Antibody Fv designs against a dodecin domain-containing protein

The target was a dodecin domain-containing protein from an Actinomycetes bacterium.

Target sequence (residues unprefixed): MAPFQEGGSPMPVEKSIDLYATGASVEAAVTEAVERASLTLRGLKSFEVVEVGGTVDDDGALTYRVLVRIWFTIKEQVHE

Starting Fv (heavy chain H:, light chain L:, each numbered sequentially): VH: EVQLLESGGDLIQPGGSLRLSCAASGVTSSISILSWVRQAPGKGLEWVSIISDGGVSLYADSVKGRFTISRDNSKNTLYLQMHSLRAEDTAVYYCARRDYNDWKEVWGKGTTVTVSS VL: DIVMTQSPSFLSASVGDRVTITCRASQGIYDFLAWYQQKPGKAPKLLIQAADTLQSGVPSRFSGSGSGTEFTLTISSLQPEDFATYYCQQIFEGPLTFGQGTKVEIK

A model of the two together, with the target as the first chain:
């Protein structure tokens, strides 16, 4: 996949950030991470679950902690 | 055309509480990101808080723990619940709405909060 | 926090002048930068988002450029209605900080 085009209009470039989020489920944690990214990032494209862990409390309840890689696009500045 | 109108600004003593509202009209069913920005008299703009369409929020450190942003999407209304107000919270408070799809942004006219003894 | 530093803080210019305002971020923010205009007693108005994307209804004499840490707002031929305070804001990472502002006044 070519990350740029020669001589012309700006083309999208994909970048990523990694966010930890927690929740009562993996889905809830991922949703939290994506919503947080949506506050600031234009051009959200996709996510990956990089890591799943969690804690078990004294009552046996689970809290998941998920590392989510979130991909977004930016414009690459070119000479005009 | 989306228009925003803030209300709830008042004169209040330190330690007091206020709730600001921002009513949106002309809104379609698009996803939006809503924010509060304030401006103390004679000073620059200061970001206060932001909330996603799904209710995830962030705050400036200066207001964290004292202010709560919320939204009611059925009423197209944004709120800022302020507690433990201080003199440095004196400002005009603006709301802003950003459309998630096209990133267009509109601002309200502001509501004035004055915190003094 | 990402610190946004505008230069200059104050600018005196005549109608017809080309005006350039710069904004520097303390760390890379890609193109997640907005420019605002604010007139006394009024709400800020978004001029440019994504560093170089002009908002609808904004005159074409306004332009933006830059990416990463260095950004520029240019007014190609200053008009009487352009005397205002201009702010940059990064919208990459919370807190979504503003620059300190640049006041453009008539010479």
């Amino acid at each position: 996949m070519a990350p740029f085009q020669e001589g012309g209009s700006p083309m999208p470039v994909e970048k990523s950030i990694d966010l930890y989020a927690t929740g009562a489920s993996v889905e809830a944690a991922v949703t939290e991470a994506v919503e947080r990214a949506s506050l600031t990032l234009r051009g959200l494209k996709s996510f990956e679950v990089v890591e799943v862990g969690g804690t078990v409390d004294d009552d046996g309840a689970l809290t998941y902690r998920v590392l989510v890689r979130i991909w977004f696009t930016i414009k690459e500045q070119v000479h005009e | 055309e989306v228009q925003l109108l803030e209300s709830g600004g008042d004169l209040i003593q330190p330690g007091g509480s206020l709730r600001l509202s921002c009513a949106a009209s002309g809104v379609t069913s698009s996803i939006s990101i809503l924010s509060w920005v304030r401006q103390a008299p004679g000073k620059g703009l200061e970001w206060v808080s932001i909330i996603s369409d799904g209710g995830v929020s962030l705050y400036a450190d200066s207001v964290k723990g004292r202010f709560t942003i919320s939204r009611d999407n059925s009423k197209n209304t944004l709120y800022l619940q302020m507690h433990s107000l201080r003199a440095e919270d004196t400002a005009v408070y603006y709301c802003a709405r950003r459309d998630y799809n096209d990133w267009k942004e509109v601002w309200g006219k502001g509501t004035t909060v004055t915190v003094s003894s | 926090d990402i610190v946004m530093t505008q230069s200059p803080s104050f600018l005196s210019a005549s109608v017809g002048d080309r005006v350039t305002i710069t904004c520097r971020a303390s760390q890379g923010i890609y193109d997640f930068l907005a420019w605002y205009q604010q007139k006394p007693g009024k709400a800020p108005k978004l001029l440019i988002q994504a560093a170089d994307t002009l908002q609808s209804g904004v005159p074409s004499r306004f332009s933006g450029s830059g990416s990463g840490t260095e950004f520029t707002l240019t007014i190609s031929s200053l008009q009487p209605e352009d005397f205002a305070t201009y702010y940059c804001q990064q919208i990459f990472e919370g807190p979504l900080t503003f620059g300190q502002g640049t006041k453009v006044e008539i010479k």

All structures and binding outcomes were predicted, with designs compared by a modelled interface score rather than by experiment.

1. H:I51P + H:V56I + H:Y100G was far inferior by the score to the starting design, the first baseline. In CDR-H2, H:I51 had grazed L39 and H:V56 had rested against helix residues E35 and R36, while H:Y100 of CDR-H3 had covered S38. No reliable complex emerged. Proline may have distorted one loop, or glycine loosened the other.

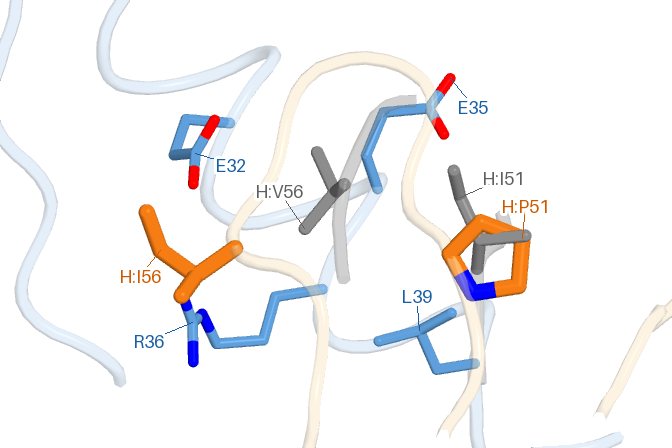
H:V56I + H:I51P laid onto the earlier pose near E35, R36 and L39, with old side chains gray, new ones orange and target residues blue. Each close-up shows one of several predicted models, with close polar atoms joined by dashes; the text follows the consensus of the predictions, so the two can differ.

2. H:Y100F + H:W103L + L:I91H scored about level with the baseline, which was retained. The smaller CDR-H3 side chains barely reached S38 and R42, and position 103 lost L41. In CDR-L3, the histidine brushed T40, as isoleucine had, and also L41. H:I33 lost its packing on L39, yet the thinner contacts carried no evident net cost.

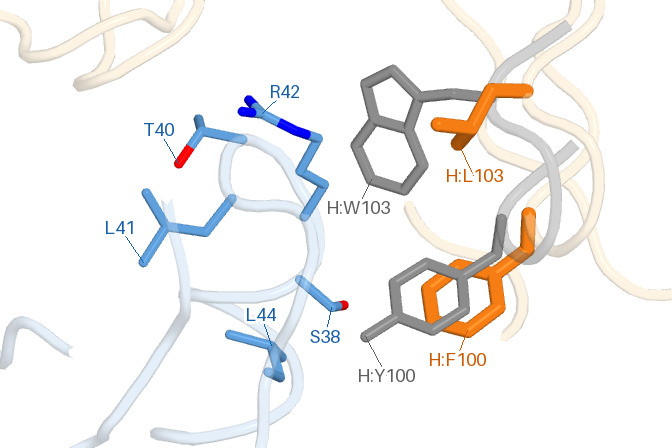
H:W103L + H:Y100F beside S38, L41 and R42.

3. H:I33Y + H:V56W + H:L58Y proved inferior by the score and was dropped. In CDR-H1, H:Y33 kept the L39 contact and added a hydrogen bond to S38. H:W56 exchanged E35 for E32 and L39, while H:Y58 of CDR-H2 left L39 and only skimmed R36. Three aromatics may have fitted this helix face less well than compact aliphatic groups.

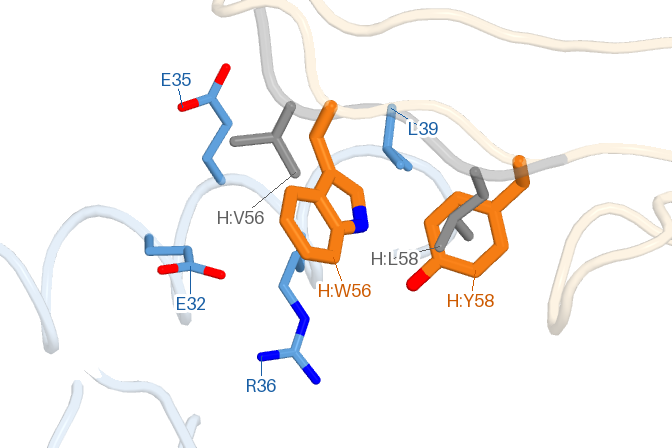
H:V56W + H:L58Y against E32, E35, R36 and L39.

4. With H:G54Q + L:F32W + L:F92V, the design was far inferior by the score and was discarded. The H:G54 backbone in CDR-H2 had hydrogen-bonded to E35. L:F32 (CDR-L1) and L:F92 (CDR-L3) had shared L41 and F72, the former also reaching R42 and I74. The model found no dependable pose, possibly because resizing both side chains spoiled a close hydrophobic fit.

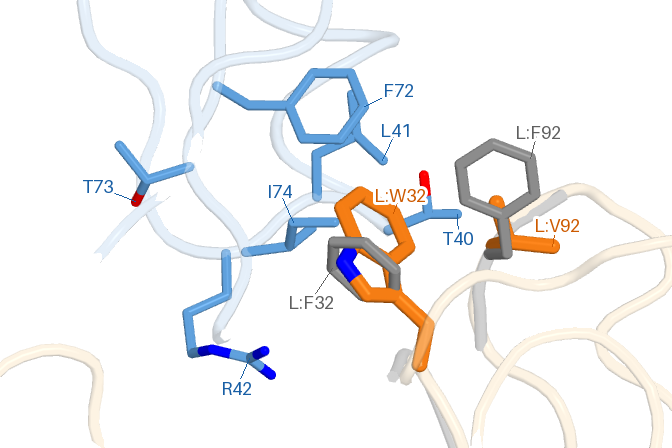
L:F32W + L:F92V laid onto the earlier pose near L41, F72 and I74.

5. H:G54D + L:Y30R + L:D31E was far inferior by the score and left the baseline in place. In CDR-L1, L:Y30 had lain on strand residues K15 and I74, and L:D31 had bound R42 and the K75 backbone. The new complex could not be placed confidently. Like charges, aspartate near E35 and arginine near K15, were plausible causes.

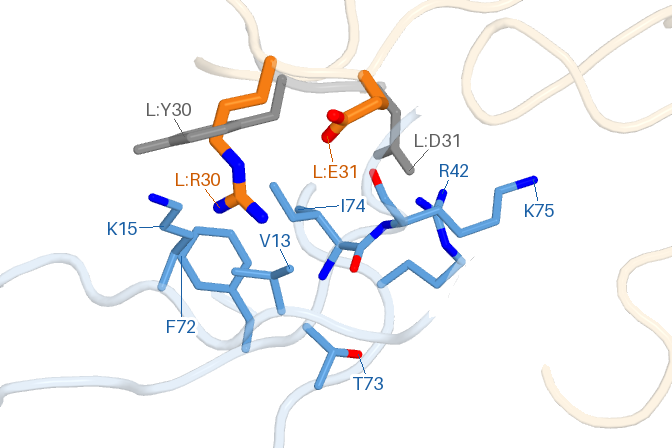
L:Y30R + L:D31E laid onto the earlier pose near K15, R42, I74 and K75.

6. H:D99E + L:I91H was superior by the score and became the baseline. Position 99 in CDR-H3 made no persistent target contact before or after. Where isoleucine had only grazed T40, L:H91 hydrogen-bonded to the T40 backbone and to R42. H:R98 gained a bond to the S38 backbone but approached the like-charged R42, which lost its salt bridge to L:D31. Histidine's polar ring probably suited this loop, although design 2 had contained it without a gain.

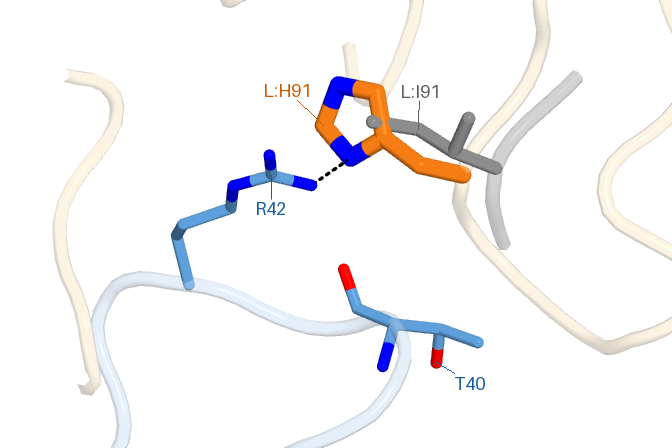
L:I91H next to T40 and R42.

7. L:Y30D + L:H91W came out far inferior by the score and was rejected. The aspartate lost the tyrosine's contacts with K15, F72 and I74. The tryptophan bonded to T40 through its backbone but no longer engaged R42. The pose shifted and H:R98 released S38, suggesting that lost strand packing, added bulk at position 91, or both had unseated the Fv.

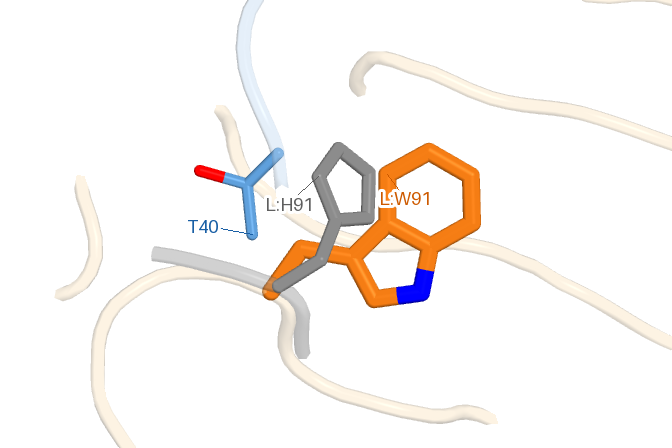
L:H91W at T40, with the old binder laid onto the new pose.

8. H:I31K + H:V56I + H:W103T, superior by the score, was adopted as the baseline. Position 31 in CDR-H1 stayed clear of the target, and H:I56 kept valine's contacts with E35 and R36. H:T103 packed against R42, which tryptophan had by then scarcely touched. The L:D31 salt bridge to R42 returned, and H:R98 withdrew from that arginine, although H:D102 lost a backbone bond to it. A better environment for R42 may explain the gain, but no change was isolated.

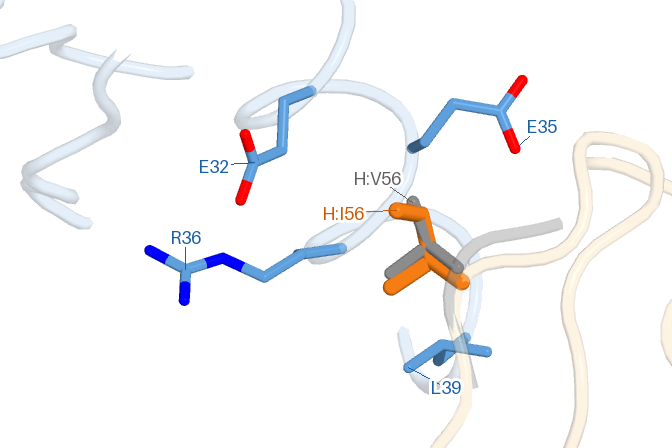
H:V56I among E32, E35, R36 and L39.

9. H:L58I + L:G94F was inferior by the score and was not kept. Position 58 remained at the margin of L39. In CDR-L3, phenylalanine packed on L39 and T40, where glycine had barely met T40. However, H:T103 lost R42, L:Y30 lost F72 and L:F92 lost I17, so the added ring may have disturbed packing elsewhere.

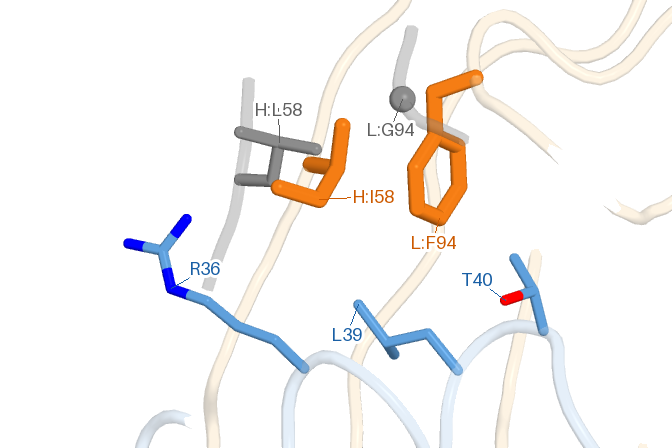
L:G94F + H:L58I near R36, L39 and T40.

10. The score rated H:I33N + H:I56L + H:L58F inferior, and the baseline stood. H:N33 traded packing on S38 and L39 for a hydrogen bond to the S38 backbone. H:L56 added L39 to its contacts, H:F58 stayed peripheral, and H:S52 moved its packing from L39 to E35. The new bond apparently did not replace isoleucine's nonpolar fit.

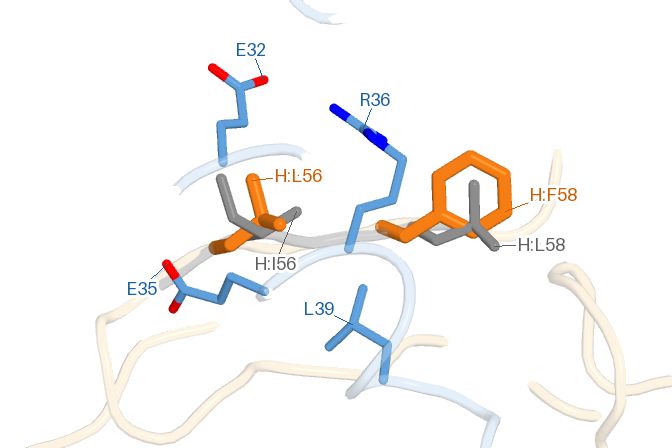
H:I56L + H:L58F facing E35, R36 and L39.

11. H:L58D + L:L96P left the score essentially unchanged and was not carried forward. Aspartate, like leucine, barely reached L39, and proline in CDR-L3 loosened the packing on T40. H:S52 lost L39, while H:N101 gained a backbone-to-backbone bond with G43. Either both changed sites were tolerant or these effects offset one another.

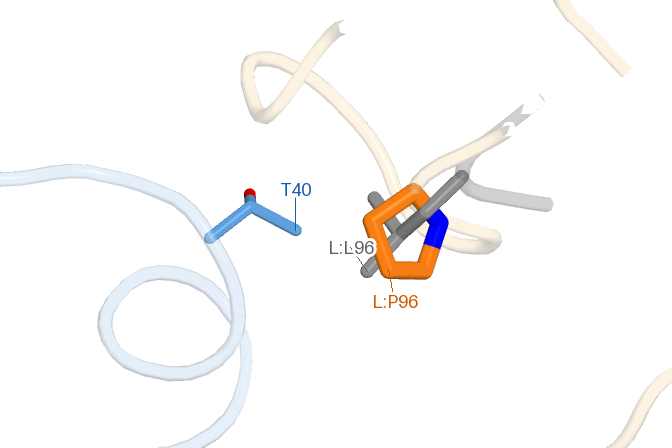
L:L96P beside T40.

12. For L:T53R + L:L96I, the score was comparable to the baseline's, so the baseline remained. In CDR-L2, arginine gave up threonine's hydrogen bond to K75 and sat near the positive R42, while L:I96 preserved packing on T40. The contacts did not explain why the charge clash was tolerated.

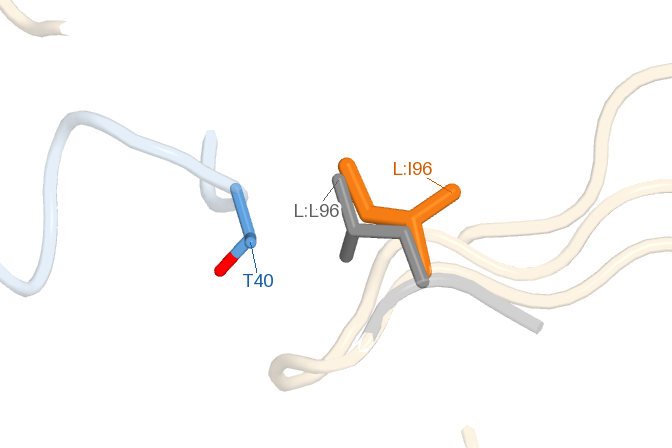
L:L96I against T40.

13. H:I33P + H:T103A + L:F32I was far inferior by the score and was set aside. The original side chains had covered S38, L39, L41, R42, F72 and I74, and without them no credible pose was obtained. Simultaneous loss of packing on helix, loop and strand was a likely cause.

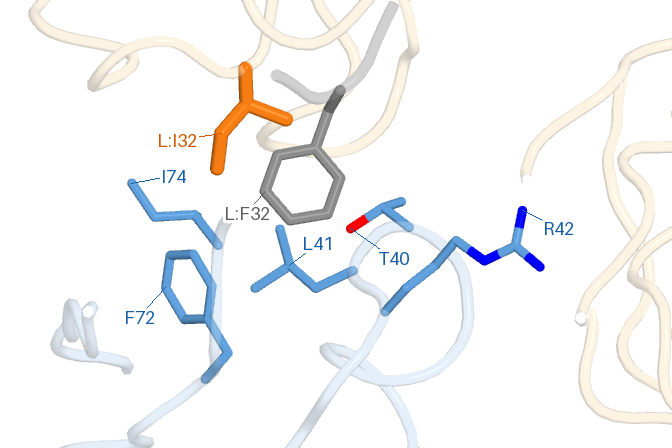
L:F32I near L41, R42, F72 and I74.

14. H:L58K + H:N101D + L:Y30F was also passed over, being far inferior by the score. H:K58 packed on L39, and L:F30 kept the tyrosine's partners. In CDR-H3, however, H:D101 lost asparagine's packing and backbone hydrogen bonds at G43 and L44, and H:R98 and H:T103 lost S38 and R42, respectively. This implicated position 101, since aspartate lacks the amide that can donate to backbone carbonyls.

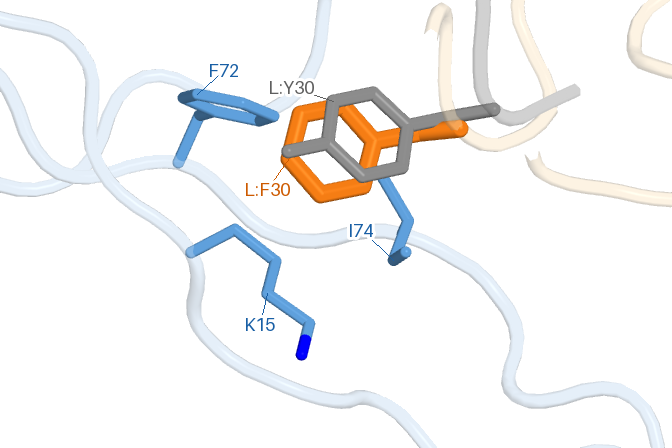
L:Y30F on K15, F72 and I74.

15. H:R98D + H:N101L gave a design far inferior by the score, leaving the baseline intact. H:D98 in CDR-H3 formed a salt bridge with R42 but surrendered arginine's bonds to the S38 and L39 backbone. H:L101 disengaged from G43 and L44, and H:Y100 and H:T103 lost their packing. Backbone recognition appeared to matter more than the new charge pair.

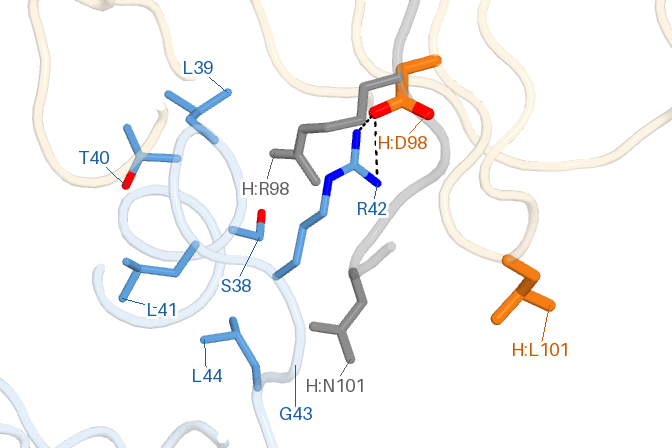
H:R98D + H:N101L along the target from S38 to L44.

16. H:G54E + H:T103V + L:D52W was inferior by the score and was not adopted. Glutamate replaced glycine's backbone bond to E35 with a like-charge approach, while H:V103 still packed on R42. In CDR-L2, tryptophan spread over P10 and K75 to Q77, hydrogen-bonding to the latter, but K75 lost its salt bridge and its bond to L:T53. The wider contact probably failed to offset poorer electrostatics.

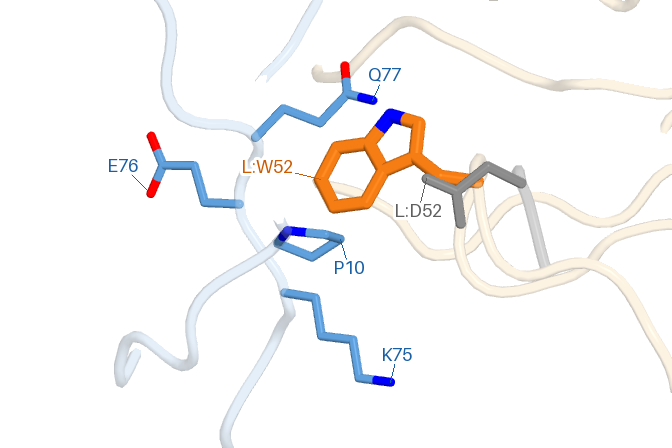
L:D52W among P10, K75, E76 and Q77.

17. H:I56V + L:E93Q roughly matched the baseline by the score and did not replace it. Valine packed on E35 and R36 as isoleucine had, and position 93 in CDR-L3 still only brushed T40. This suggested that H:V56I had contributed little to design 8.

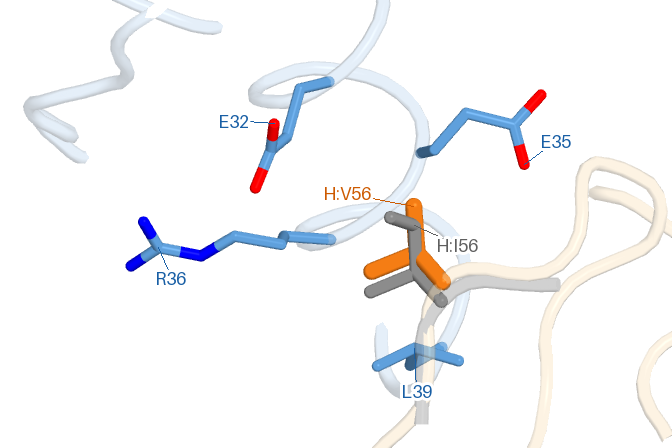
H:I56V beside E35 and R36.

18. By the score, H:Y100N + L:F32V was far inferior, and it was discarded. H:N100 left S38, and L:V32 kept L41 but no longer reached R42, F72 or I74. The L:D31 salt bridge broke as H:R98 again crowded R42. Both replacements seemed too small to stand in for the rings.

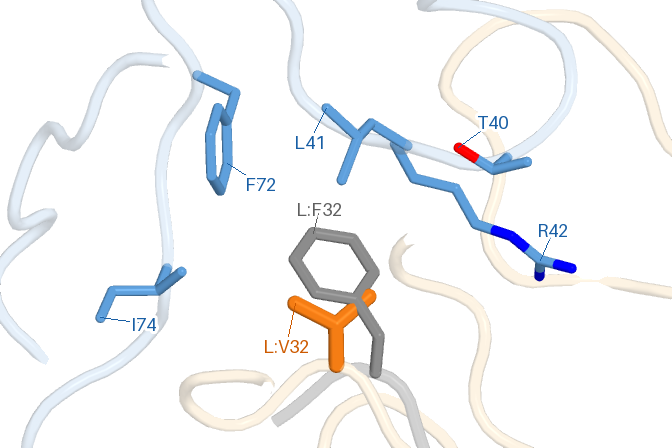
L:F32V near L41, R42, F72 and I74.

Design 8 was the best overall, carrying H:I31K + H:V56I + H:D99E + H:W103T + L:I91H. It was far superior to the start by the score, and its interface was predicted with moderate confidence.

Final sequence: VH: EVQLLESGGDLIQPGGSLRLSCAASGVTSSKSILSWVRQAPGKGLEWVSIISDGGISLYADSVKGRFTISRDNSKNTLYLQMHSLRAEDTAVYYCARREYNDTKEVWGKGTTVTVSS VL: DIVMTQSPSFLSASVGDRVTITCRASQGIYDFLAWYQQKPGKAPKLLIQAADTLQSGVPSRFSGSGSGTEFTLTISSLQPEDFATYYCQQHFEGPLTFGQGTKVEIK

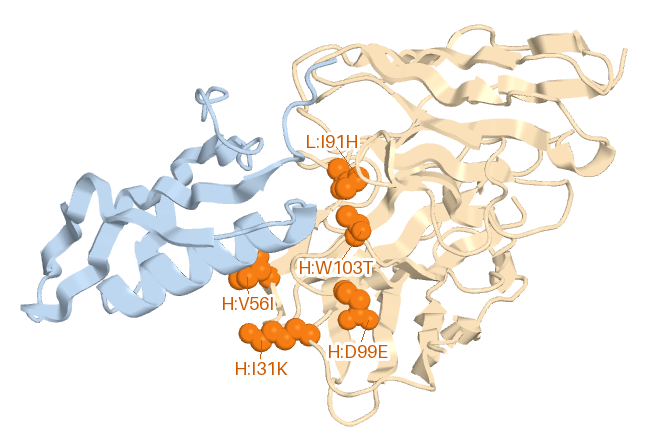
The final complex, with the target pale blue, the binder pale orange and side chains differing from the start as orange spheres.

Because changes were always combined, the preferences at single positions remained inferences. Along the target helix, the predictions favored compact nonpolar groups: H:I33 and H:I50 on L39, and isoleucine or valine at H:56, with H:S52 and H:G54 bonding to E35. The backbone from S38 to L44 called for hydrogen-bonding side chains at H:R98, H:N101 and L:H91, supported by an aromatic at H:100 and the small H:T103 against R42. The patch around L41, F72 and I74 favored the rings of L:Y30, L:F32 and L:F92, while R42 and K75 paired with the acidic L:D31 and L:D52.

The predictions disfavored designs that replaced H:G54, H:I33, H:N101 or L:F32, put a charge at L:30, or added bulky aromatics at H:56, L:91 or L:94. Extra contacts were not worth pursuing at the expense of the backbone hydrogen bonds or the aromatic packing.